# Fitting a minibinder to homoserine kinase

An exposed strand edge offers backbone hydrogen bonds to almost any partner, while the greasy and charged side chains around it are choosier. A binder at such a site has to pair with the strand, cover the nonpolar surface and keep its own charges somewhere comfortable. Here the target is homoserine kinase from the fungal group Leotiomyceta, and the binder is a 63-residue miniprotein.

Target sequence: MPLKPEDASRIEVPLSEVLPSPAGGVDTGKKPPEPPVGIGHHIEFPWNKEIKAVAIVPGFVVPTAEARAVLPEKYARNDVTFNLQRIALLPVALGQSPPDPELIHLAMQDRIHQPYRQTLIPGLCQVVESMSPKTQPGFLGVCLSGAGPTILALATSNFEEIANKIIEKTQVAQRE

Starting binder: RYRLALNGVFIIDASDDAKRLKSPDPDFKPAVFDVDAKLTVPLDDDGIDPDDVNDIDVDKIPE

Modelled complex:
């Protein structure tokens, strides 16, 4: 997905709000071959405003180093391909109007980090396996926010019910 | 402003005017956010690592 060459895929909007770029002001990404500063050229994707983020912050901490340590050193090619397909699909699905809950849920599947990191968050596996748009109206999908332990759900409605159901499943797992 | 990392890859900006949700367990602090900014993808390895997105302080969100 090359945004570097120029701009054939350019957004068509001269984004004076694009911050910051390699030296030279407007971020074209093509001037120096040297490493850019912290924020390089990036693209804003459409996001359907009906889709809200529900964050559930547990009372415990998982240090990022521990969350990285549970990841494997190598991945099966099939799992990498699976994830690339979902990641490519997800921004398209999030921009659709009306949203397609089953498509978003499918696009939020992950084989690269969540199967490993969810072992650090009791109950998250049960949440991922049991909740779907079919079983919980308004729910679209759930993932870890970054390394966790914050759980991030996407939803269009029923936010408190969704959050409570996630919390209850993690409570049950912790008591077992 | 709050940042979340979606699916280990995308960074999204969540609205400052989030709404705290009622929780059945005081050890869990849920909140709902509008998403103000679009998905962000850094173009190189020097960008923000989604693993380092961890700045929600739910205690600062009004009930």
């Amino acid at each position: 997905m090359p945004l570097k060459p120029e701009d054939a895929s350019r957004i068509e909007v001269p984004l004076s709000e694009v911050l910051p770029s390699p030296a030279g002001g407007v971020d074209t990404g093509k001037k120096p071959p040297e490493p850019p500063v912290g924020i390089g050229h990036h693209i804003e994707f459409p996001w359907n405003k009906e889709i809200k983020a529900v964050a559930i912050v547990p009372g415990f901490v998982v240090p990022t180093a521990e969350a990285r340590a549970v990841l494997p050193e190598k991945y099966a090619r099939n799992d990498v391909t699976f994830n690339l397909q979902r990641i490519a699909l997800l921004p398209v699905a999030l921009g659709q109007s009306p949203p397609d809950p089953e498509l978003i849920h499918l696009a939020m599947q992950d084989r690269i980090h969540q199967p490993y990191r969810q072992t650090l968050i009791p109950g998250l596996c049960q949440v991922v396996e049991s909740m779907s748009p079919k079983t919980q109206p308004g729910f679209l999908g759930v993932c870890l926010s970054g390394a966790g332990p914050t759980i991030l759900a996407l939803a269009t409605s029923n936010f408190e019910e969704i959050a409570n159901k996630i919390i209850e499943k993690t409570q049950v797992a912790q008591r077992e | 402003r709050y940042r979340l990392a979606l699916n280990g890859v995308f960074i999204i900006d969540a609205s400052d005017d989030a709404k705290r949700l009622k929780s059945p367990d005081p050890d869990f602090k849920p909140a709902v956010f509008d998403v103000d900014a679009k998905l962000t993808v850094p173009l190189d390895d020097d960008g923000i690592d989604p693993d380092d997105v961890n700045d929600i302080d739910v205690d600062k969100i009004p009930e």

All structures and outcomes here come from a predictive model rather than measurement, so real binding may differ.

At the start, the binder's third strand pairs with the target's A53, A55 and V57. Its first two strands cover a nonpolar surface that includes the target's W47, L90 and L152, and an acidic binder loop meets the target's R68 and R117. Each trial modifies the running best and is compared with it.

## Trial 1: Position 37

Problem: The binder's loop residue A37 has no steady contact with the target. What does A to D at position 37 do?

Solution: The substitution is predicted to be helpful, and this design becomes the running best. D37 only grazes the target's F45, P46 and W47. A carboxylate can accept hydrogen bonds from nearby backbone, which may steady the loop, but such light contact leaves the reason uncertain.

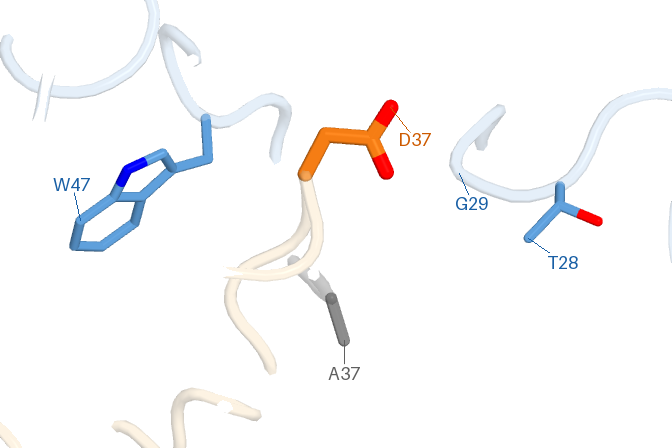
A to D at position 37 near the target's T28, G29 and W47, with the old binder laid onto the new pose and the old side chain gray, the new one orange and target residues blue. Here and below, any dashes link polar atoms that lie close in one sampled model; the description keeps to bonds found in a majority of the models.

## Trial 2: Position 12

Problem: I12, on the binder's second strand, rests against the target's W47. How does I to Y at position 12 fare?

Solution: This is computed to be unfavorable and is dropped. Y12 still meets W47, and new backbone hydrogen bonds form elsewhere, but the binder's L6 and N7 lose contacts with the target's L154, L90 and M108. The larger ring may nudge the neighboring strand out of place.

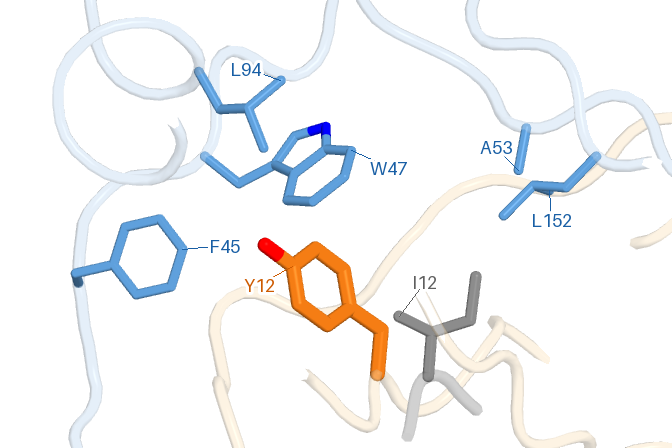
I to Y at position 12, with the target's F45, W47, A53, L94 and L152.

## Trial 3: Positions 8 and 32

Problem: The binder's loop residue G8 brushes the target's H113, while V32 on the third strand sits against the target's V54 and F159. What follows from G to S at position 8 and V to A at position 32?

Solution: The pair is predicted to be harmless, with no real gain, so the running best stays. S8 leans on H113 and hydrogen-bonds to the target's R117 and G146 backbone. A32 keeps F159 but loses V54. New polar contacts may offset lost packing.

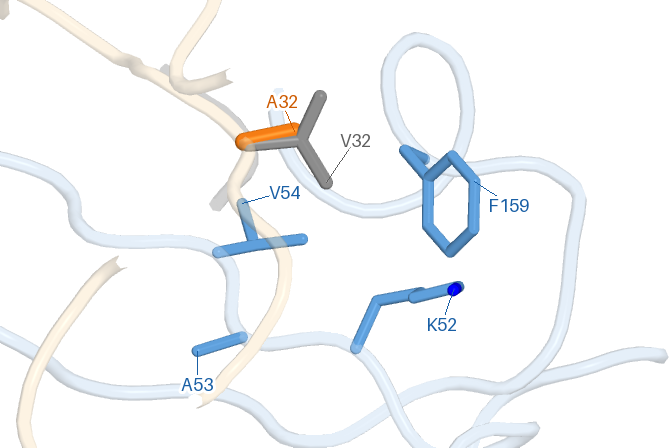
V to A at position 32, with the target's K52, A53, V54 and F159.

## Trial 4: Positions 4 and 22

Problem: L4, on the binder's first strand, contacts the target's L152. The binder's loop residue K22 lies against the target's E160 and hydrogen-bonds to it through its own backbone. What about L to M at position 4 with K to Q at position 22?

Solution: The computed effect is neutral, and neither is kept. Both new residues retain the old contacts. Methionine is a plausible nonpolar stand-in for leucine, and a backbone hydrogen bond does not need lysine's charge.

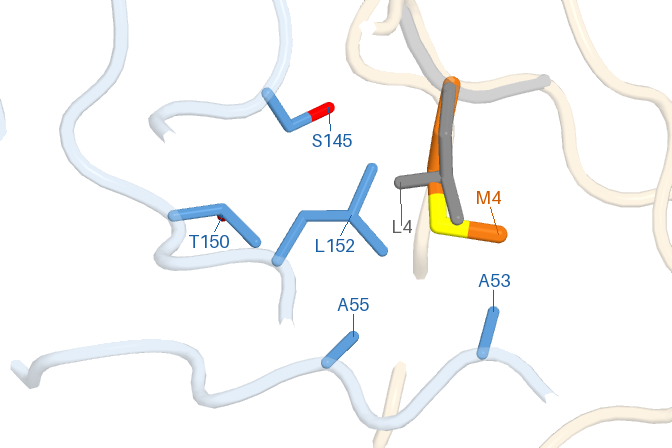
L to M at position 4, with the target's A53, A55, S145, T150 and L152.

## Trial 5: Positions 5 and 58

Problem: The backbone of the binder's first-strand A5 hydrogen-bonds to the target's S145 and G146, and the binder's loop residue V58 touches the target's V57. How do A to F at position 5 and V to D at position 58 play out?

Solution: Together they are predicted to be harmful and are discarded. F5 keeps both hydrogen bonds but adds no packing, while D58 loses hold of V57. Trading a nonpolar contact for a charge is a plausible cost, though the ring could also be responsible.

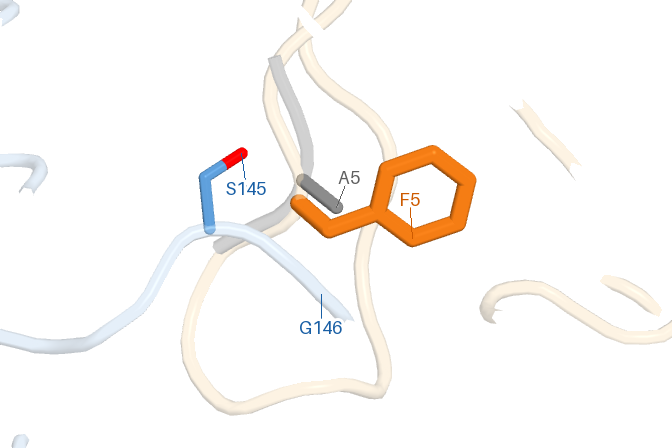
A to F at position 5, with the target's S145 and G146.

## Trial 6: Position 25

Problem: The binder's loop residue D25 lies against the target's helical Q171 and hydrogen-bonds to it. What is the effect of D to P at position 25?

Solution: It is computed to be strongly unfavorable, leaving the running best unchanged. P25 touches the target's I167 and Q171, but the hydrogen bond is gone, and the binder's P24 loses I167. Proline has no polar side chain and restricts the backbone, so it probably both removes an anchor and reshapes the loop.

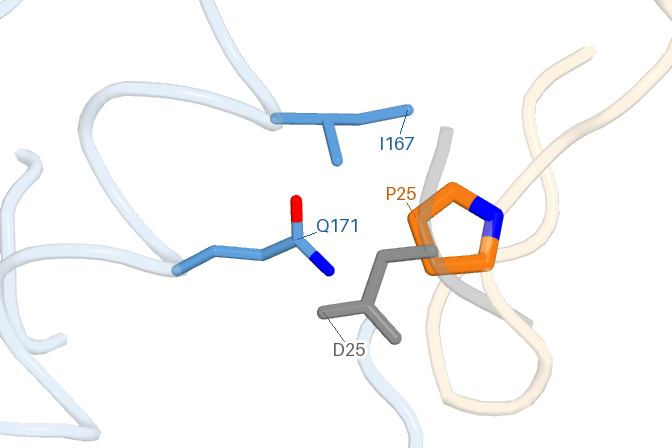
D to P at position 25, with the target's I167 and Q171.

## Trial 7: Positions 28 and 30

Problem: On the binder's third strand, F28 nestles among the target's I56, P58, I167 and T170, and P30 meets the target's A163 and I167. What comes of F to W at position 28 and P to N at position 30?

Solution: The predicted outcome is essentially unchanged, and the pair is not adopted. W28 keeps the old partners and also reaches the target's I151. N30 touches I56 and A163 but gives up I167. The pocket appears to have room for a larger ring, whose extra contact may balance a more polar neighbor.

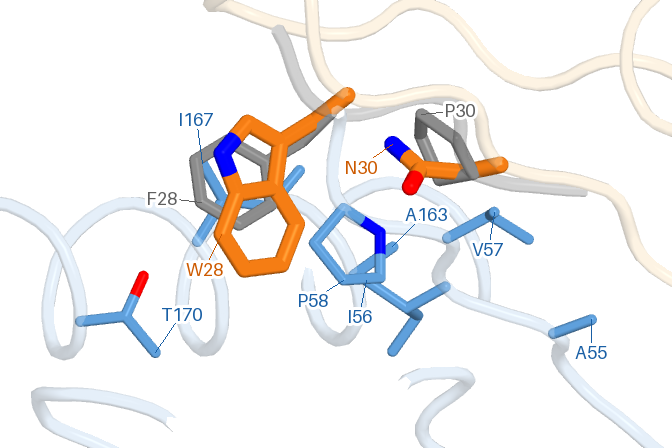
F to W at position 28 and P to N at position 30, with target residues including I56, P58, A163, I167 and T170.

## Trial 8: Position 14

Problem: A14, in a binder loop, makes no lasting target contact. Where does A to L at position 14 lead?

Solution: The substitution is computed to be favorable and joins D37 in the running best. L14 only skims the target's A53, but the binder's L4 now reaches the target's S145 and T150. Leucine may fill space beside the interface and settle the first strand, which would make its benefit mostly indirect.

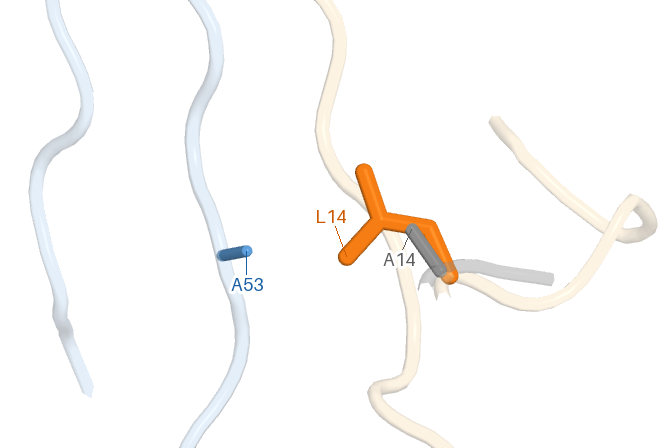
A to L at position 14, with the target's A53.

## Trial 9: Positions 4 and 39

Problem: The binder's L4 now contacts the target's S145, T150 and L152. L39, on the binder's fourth strand, covers the target's F45, W47 and P91. What happens with L to D at position 4 and L to M at position 39?

Solution: This combination is predicted to be very harmful and is rejected. The binder no longer has a reliable modelled placement, so new contacts cannot be read. Burying a carboxylate beside L152 looks costlier than swapping leucine for methionine, but the two are not tested separately.

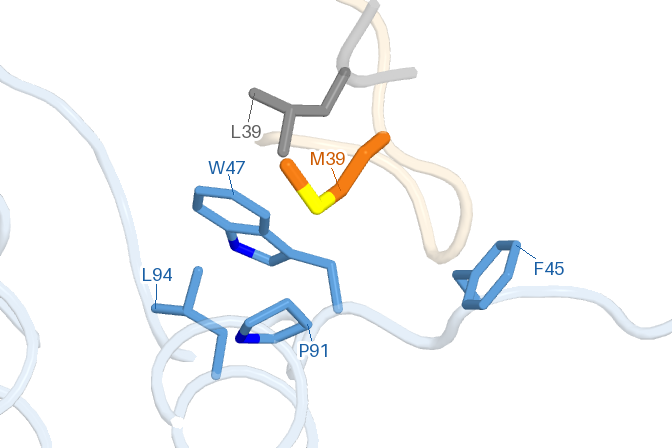
L to M at position 39, with the target's F45, W47, P91 and L94.

## Trial 10: Positions 7 and 31

Problem: The binder's loop residue N7 touches the target's L90 and M108 and hydrogen-bonds to the M108 backbone. The binder's A31 pairs its backbone with the target's A55. What do N to G at position 7 and A to Y at position 31 bring?

Solution: They are predicted to be harmless but no better, and are left behind. G7 loses those contacts and only brushes the target's I87. Y31 preserves the strand pairing and adds contact with the target's V57, possibly making up for the loss.

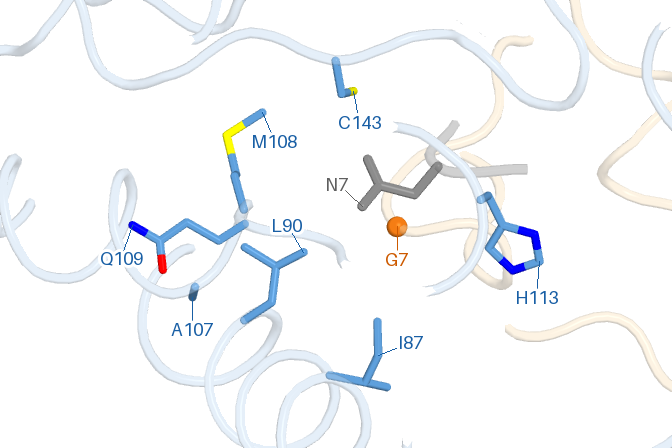
N to G at position 7, with target residues including I87, L90 and M108.

## Trial 11: Positions 10 and 53

Problem: F10, on the binder's second strand, lies against the target's helical I87, L90 and P91. The binder's loop residue V53 grazes the target's S145. How do F to V at position 10 and V to Y at position 53 compare?

Solution: The computed result is about level, so the running best holds. V10 has no steady contact, while the Y53 backbone hydrogen-bonds to S145. Either the phenylalanine matters less than its contacts suggest, or gains around position 53 compensate.

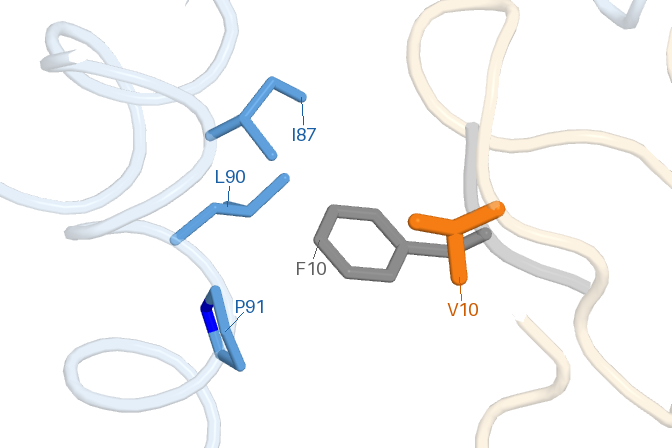
F to V at position 10, with the target's I87, L90 and P91.

## Trial 12: Positions 4 and 54

Problem: The binder's L4 sits against the target's S145, T150 and L152, and the binder's loop residue N54 hydrogen-bonds to T150. What results from L to D at position 4 with N to D at position 54?

Solution: The pair is computed to be highly unfavorable and is set aside. Again, no trustworthy placement emerges. D4 is common to this trial and trial 9, which makes it the leading suspect. However, D54 also adds charge to an already acidic loop and could contribute.

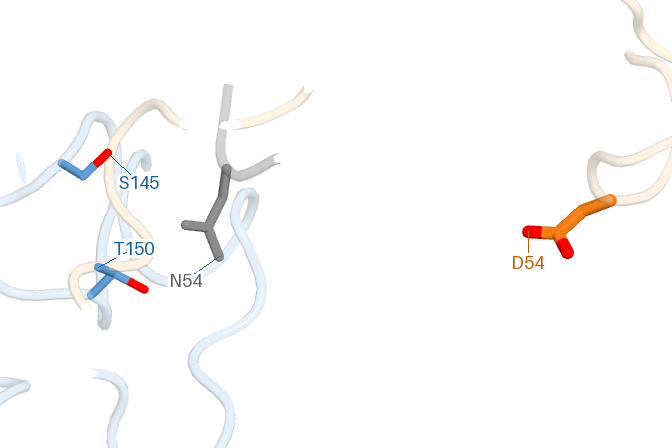
N to D at position 54 near the target's S145 and T150, with the variant laid onto the earlier design's pose.

## Trial 13: Position 52

Problem: The binder's loop residue D52 forms a salt bridge with the target's R68. What does D to A at position 52 change?

Solution: Losing this charge is predicted to be harmless, though it brings no advantage and is not kept. A52 makes no steady contact, and the binder's D51 now packs against R68. With the binder's D49 and D51 already serving that arginine, a third carboxylate is probably redundant.

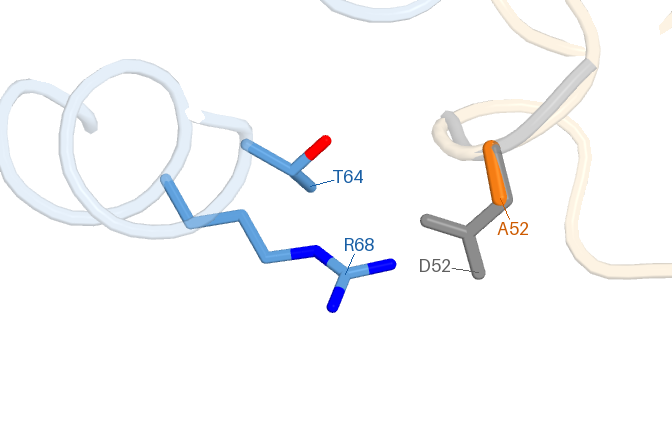
D to A at position 52, with the target's T64 and R68.

## Trial 14: Positions 30 and 55

Problem: The binder's P30 contacts the target's A163 and I167, while the binder's loop residue D55 has no steady partner. How do P to I at position 30 and D to E at position 55 turn out?

Solution: The pair is predicted to be helpful, and both enter the running best. I30 keeps the same partners, E55 grazes the target's T150, and the binder's N54 gains contacts with the target's S145 and G148. Isoleucine suits a strand better than proline, while glutamate may help arrange its loop. Either could account for the gain.

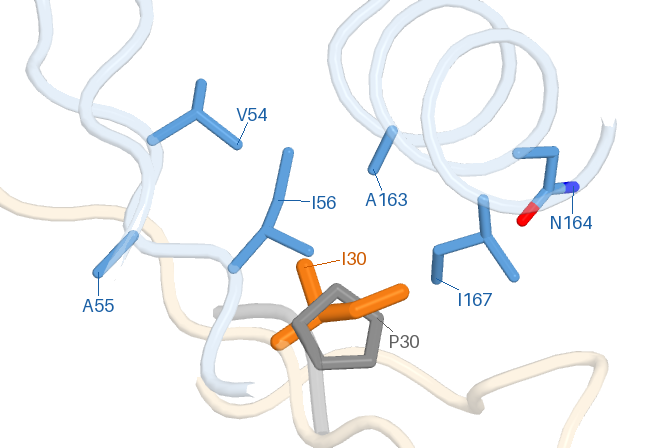
P to I at position 30, with target residues including I56, A163 and I167.

## Trial 15: Position 39

Problem: In the running best, L39 contacts the target's F45 and P91, and its backbone pairs with the target's I43. What about L to F at position 39?

Solution: The substitution is computed to be neutral, so leucine stays. F39 additionally reaches the target's P46, W47 and L94, and its backbone pairing moves to F45. Meanwhile, the binder's V41 loses its backbone bond to the target's H41. The ring seems to fit by shifting the strand, trading some contacts for others.

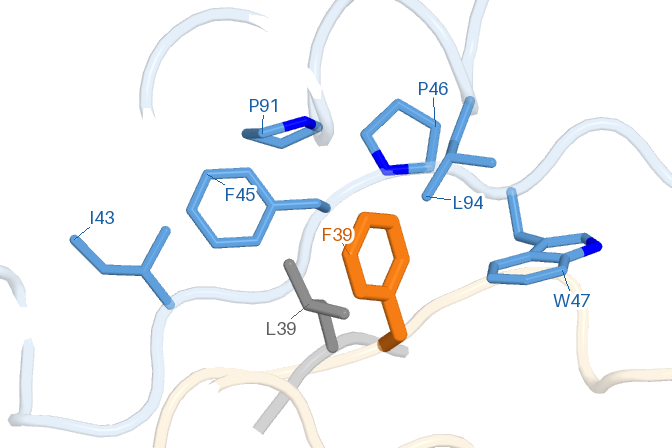
L to F at position 39, with the target's I43, F45, P46, W47, P91 and L94.

## Trial 16: Positions 14 and 30

Problem: The binder's L14 lightly touches the target's A53, and its I30 rests on the target's A163 and I167. What follows from L to A at position 14 and I to A at position 30?

Solution: The two together are predicted to be severely harmful and are not carried forward. A14 loses its contact, and A30 only skims the target's A55, I56 and A163. The binder's L4 also lets go of the target's S145 and T150, reversing a gain from trial 8. Lost nonpolar bulk at both positions is the likely cause, though their shares are unknown.

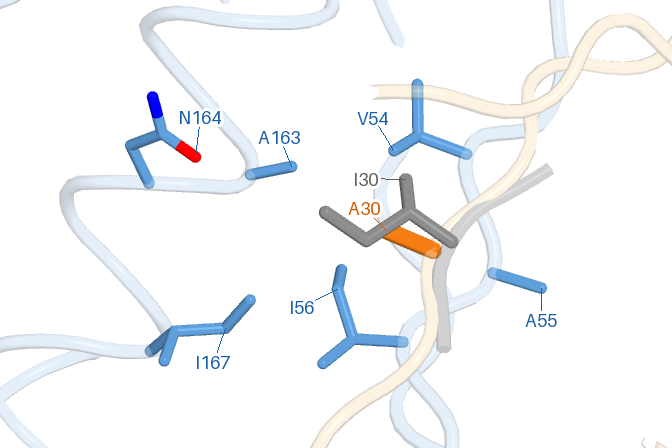
I to A at position 30, with target residues including A55, I56, A163 and I167.

## What this target wants

The best design overall comes from trial 14 and carries L14, I30, D37 and E55. It is predicted to be far better than the starting binder, with a confidently modelled interface.

Final binder: RYRLALNGVFIIDLSDDAKRLKSPDPDFKIAVFDVDDKLTVPLDDDGIDPDDVNEIDVDKIPE

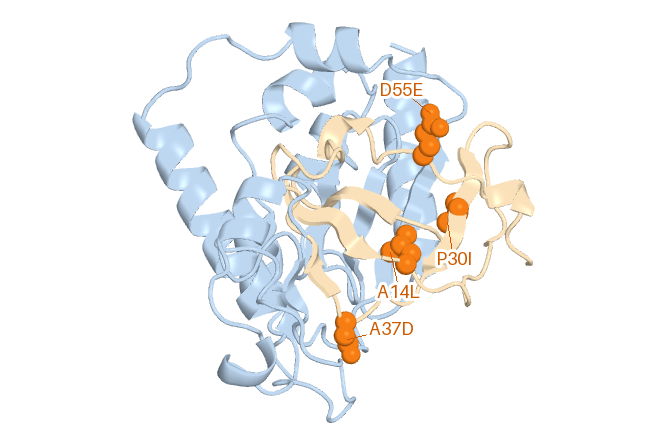
The final complex, with the target pale blue, the binder pale orange and the side chains that differ from the start as orange spheres.

The predictions favor a binder whose positions 29, 31 and 33 pair with the target's strand edge, flanked by nonpolar side chains. That means an aromatic at binder position 28, and isoleucine at 30, whose benefit appears only alongside E55. Across the target's W47, L90 and L152, they favor leucine or methionine at binder position 4, isoleucine over tyrosine at 12, and leucine nearby at 14. The binder's L6 also covers this surface but is untested, and either leucine or phenylalanine serves at 39.

Among the binder's polar residues, the predictions favor D25 facing the target's Q171, and aspartate over alanine at 37. The binder's D49 and D51 carry the modelled salt bridges to the target's arginines, while D52 looks dispensable.

They argue against proline at binder position 25, against shrinking 14 and 30 together, and against combining F5 with D58. Aspartate at position 4 is also best avoided, since both designs containing it lose their predicted hold on the target.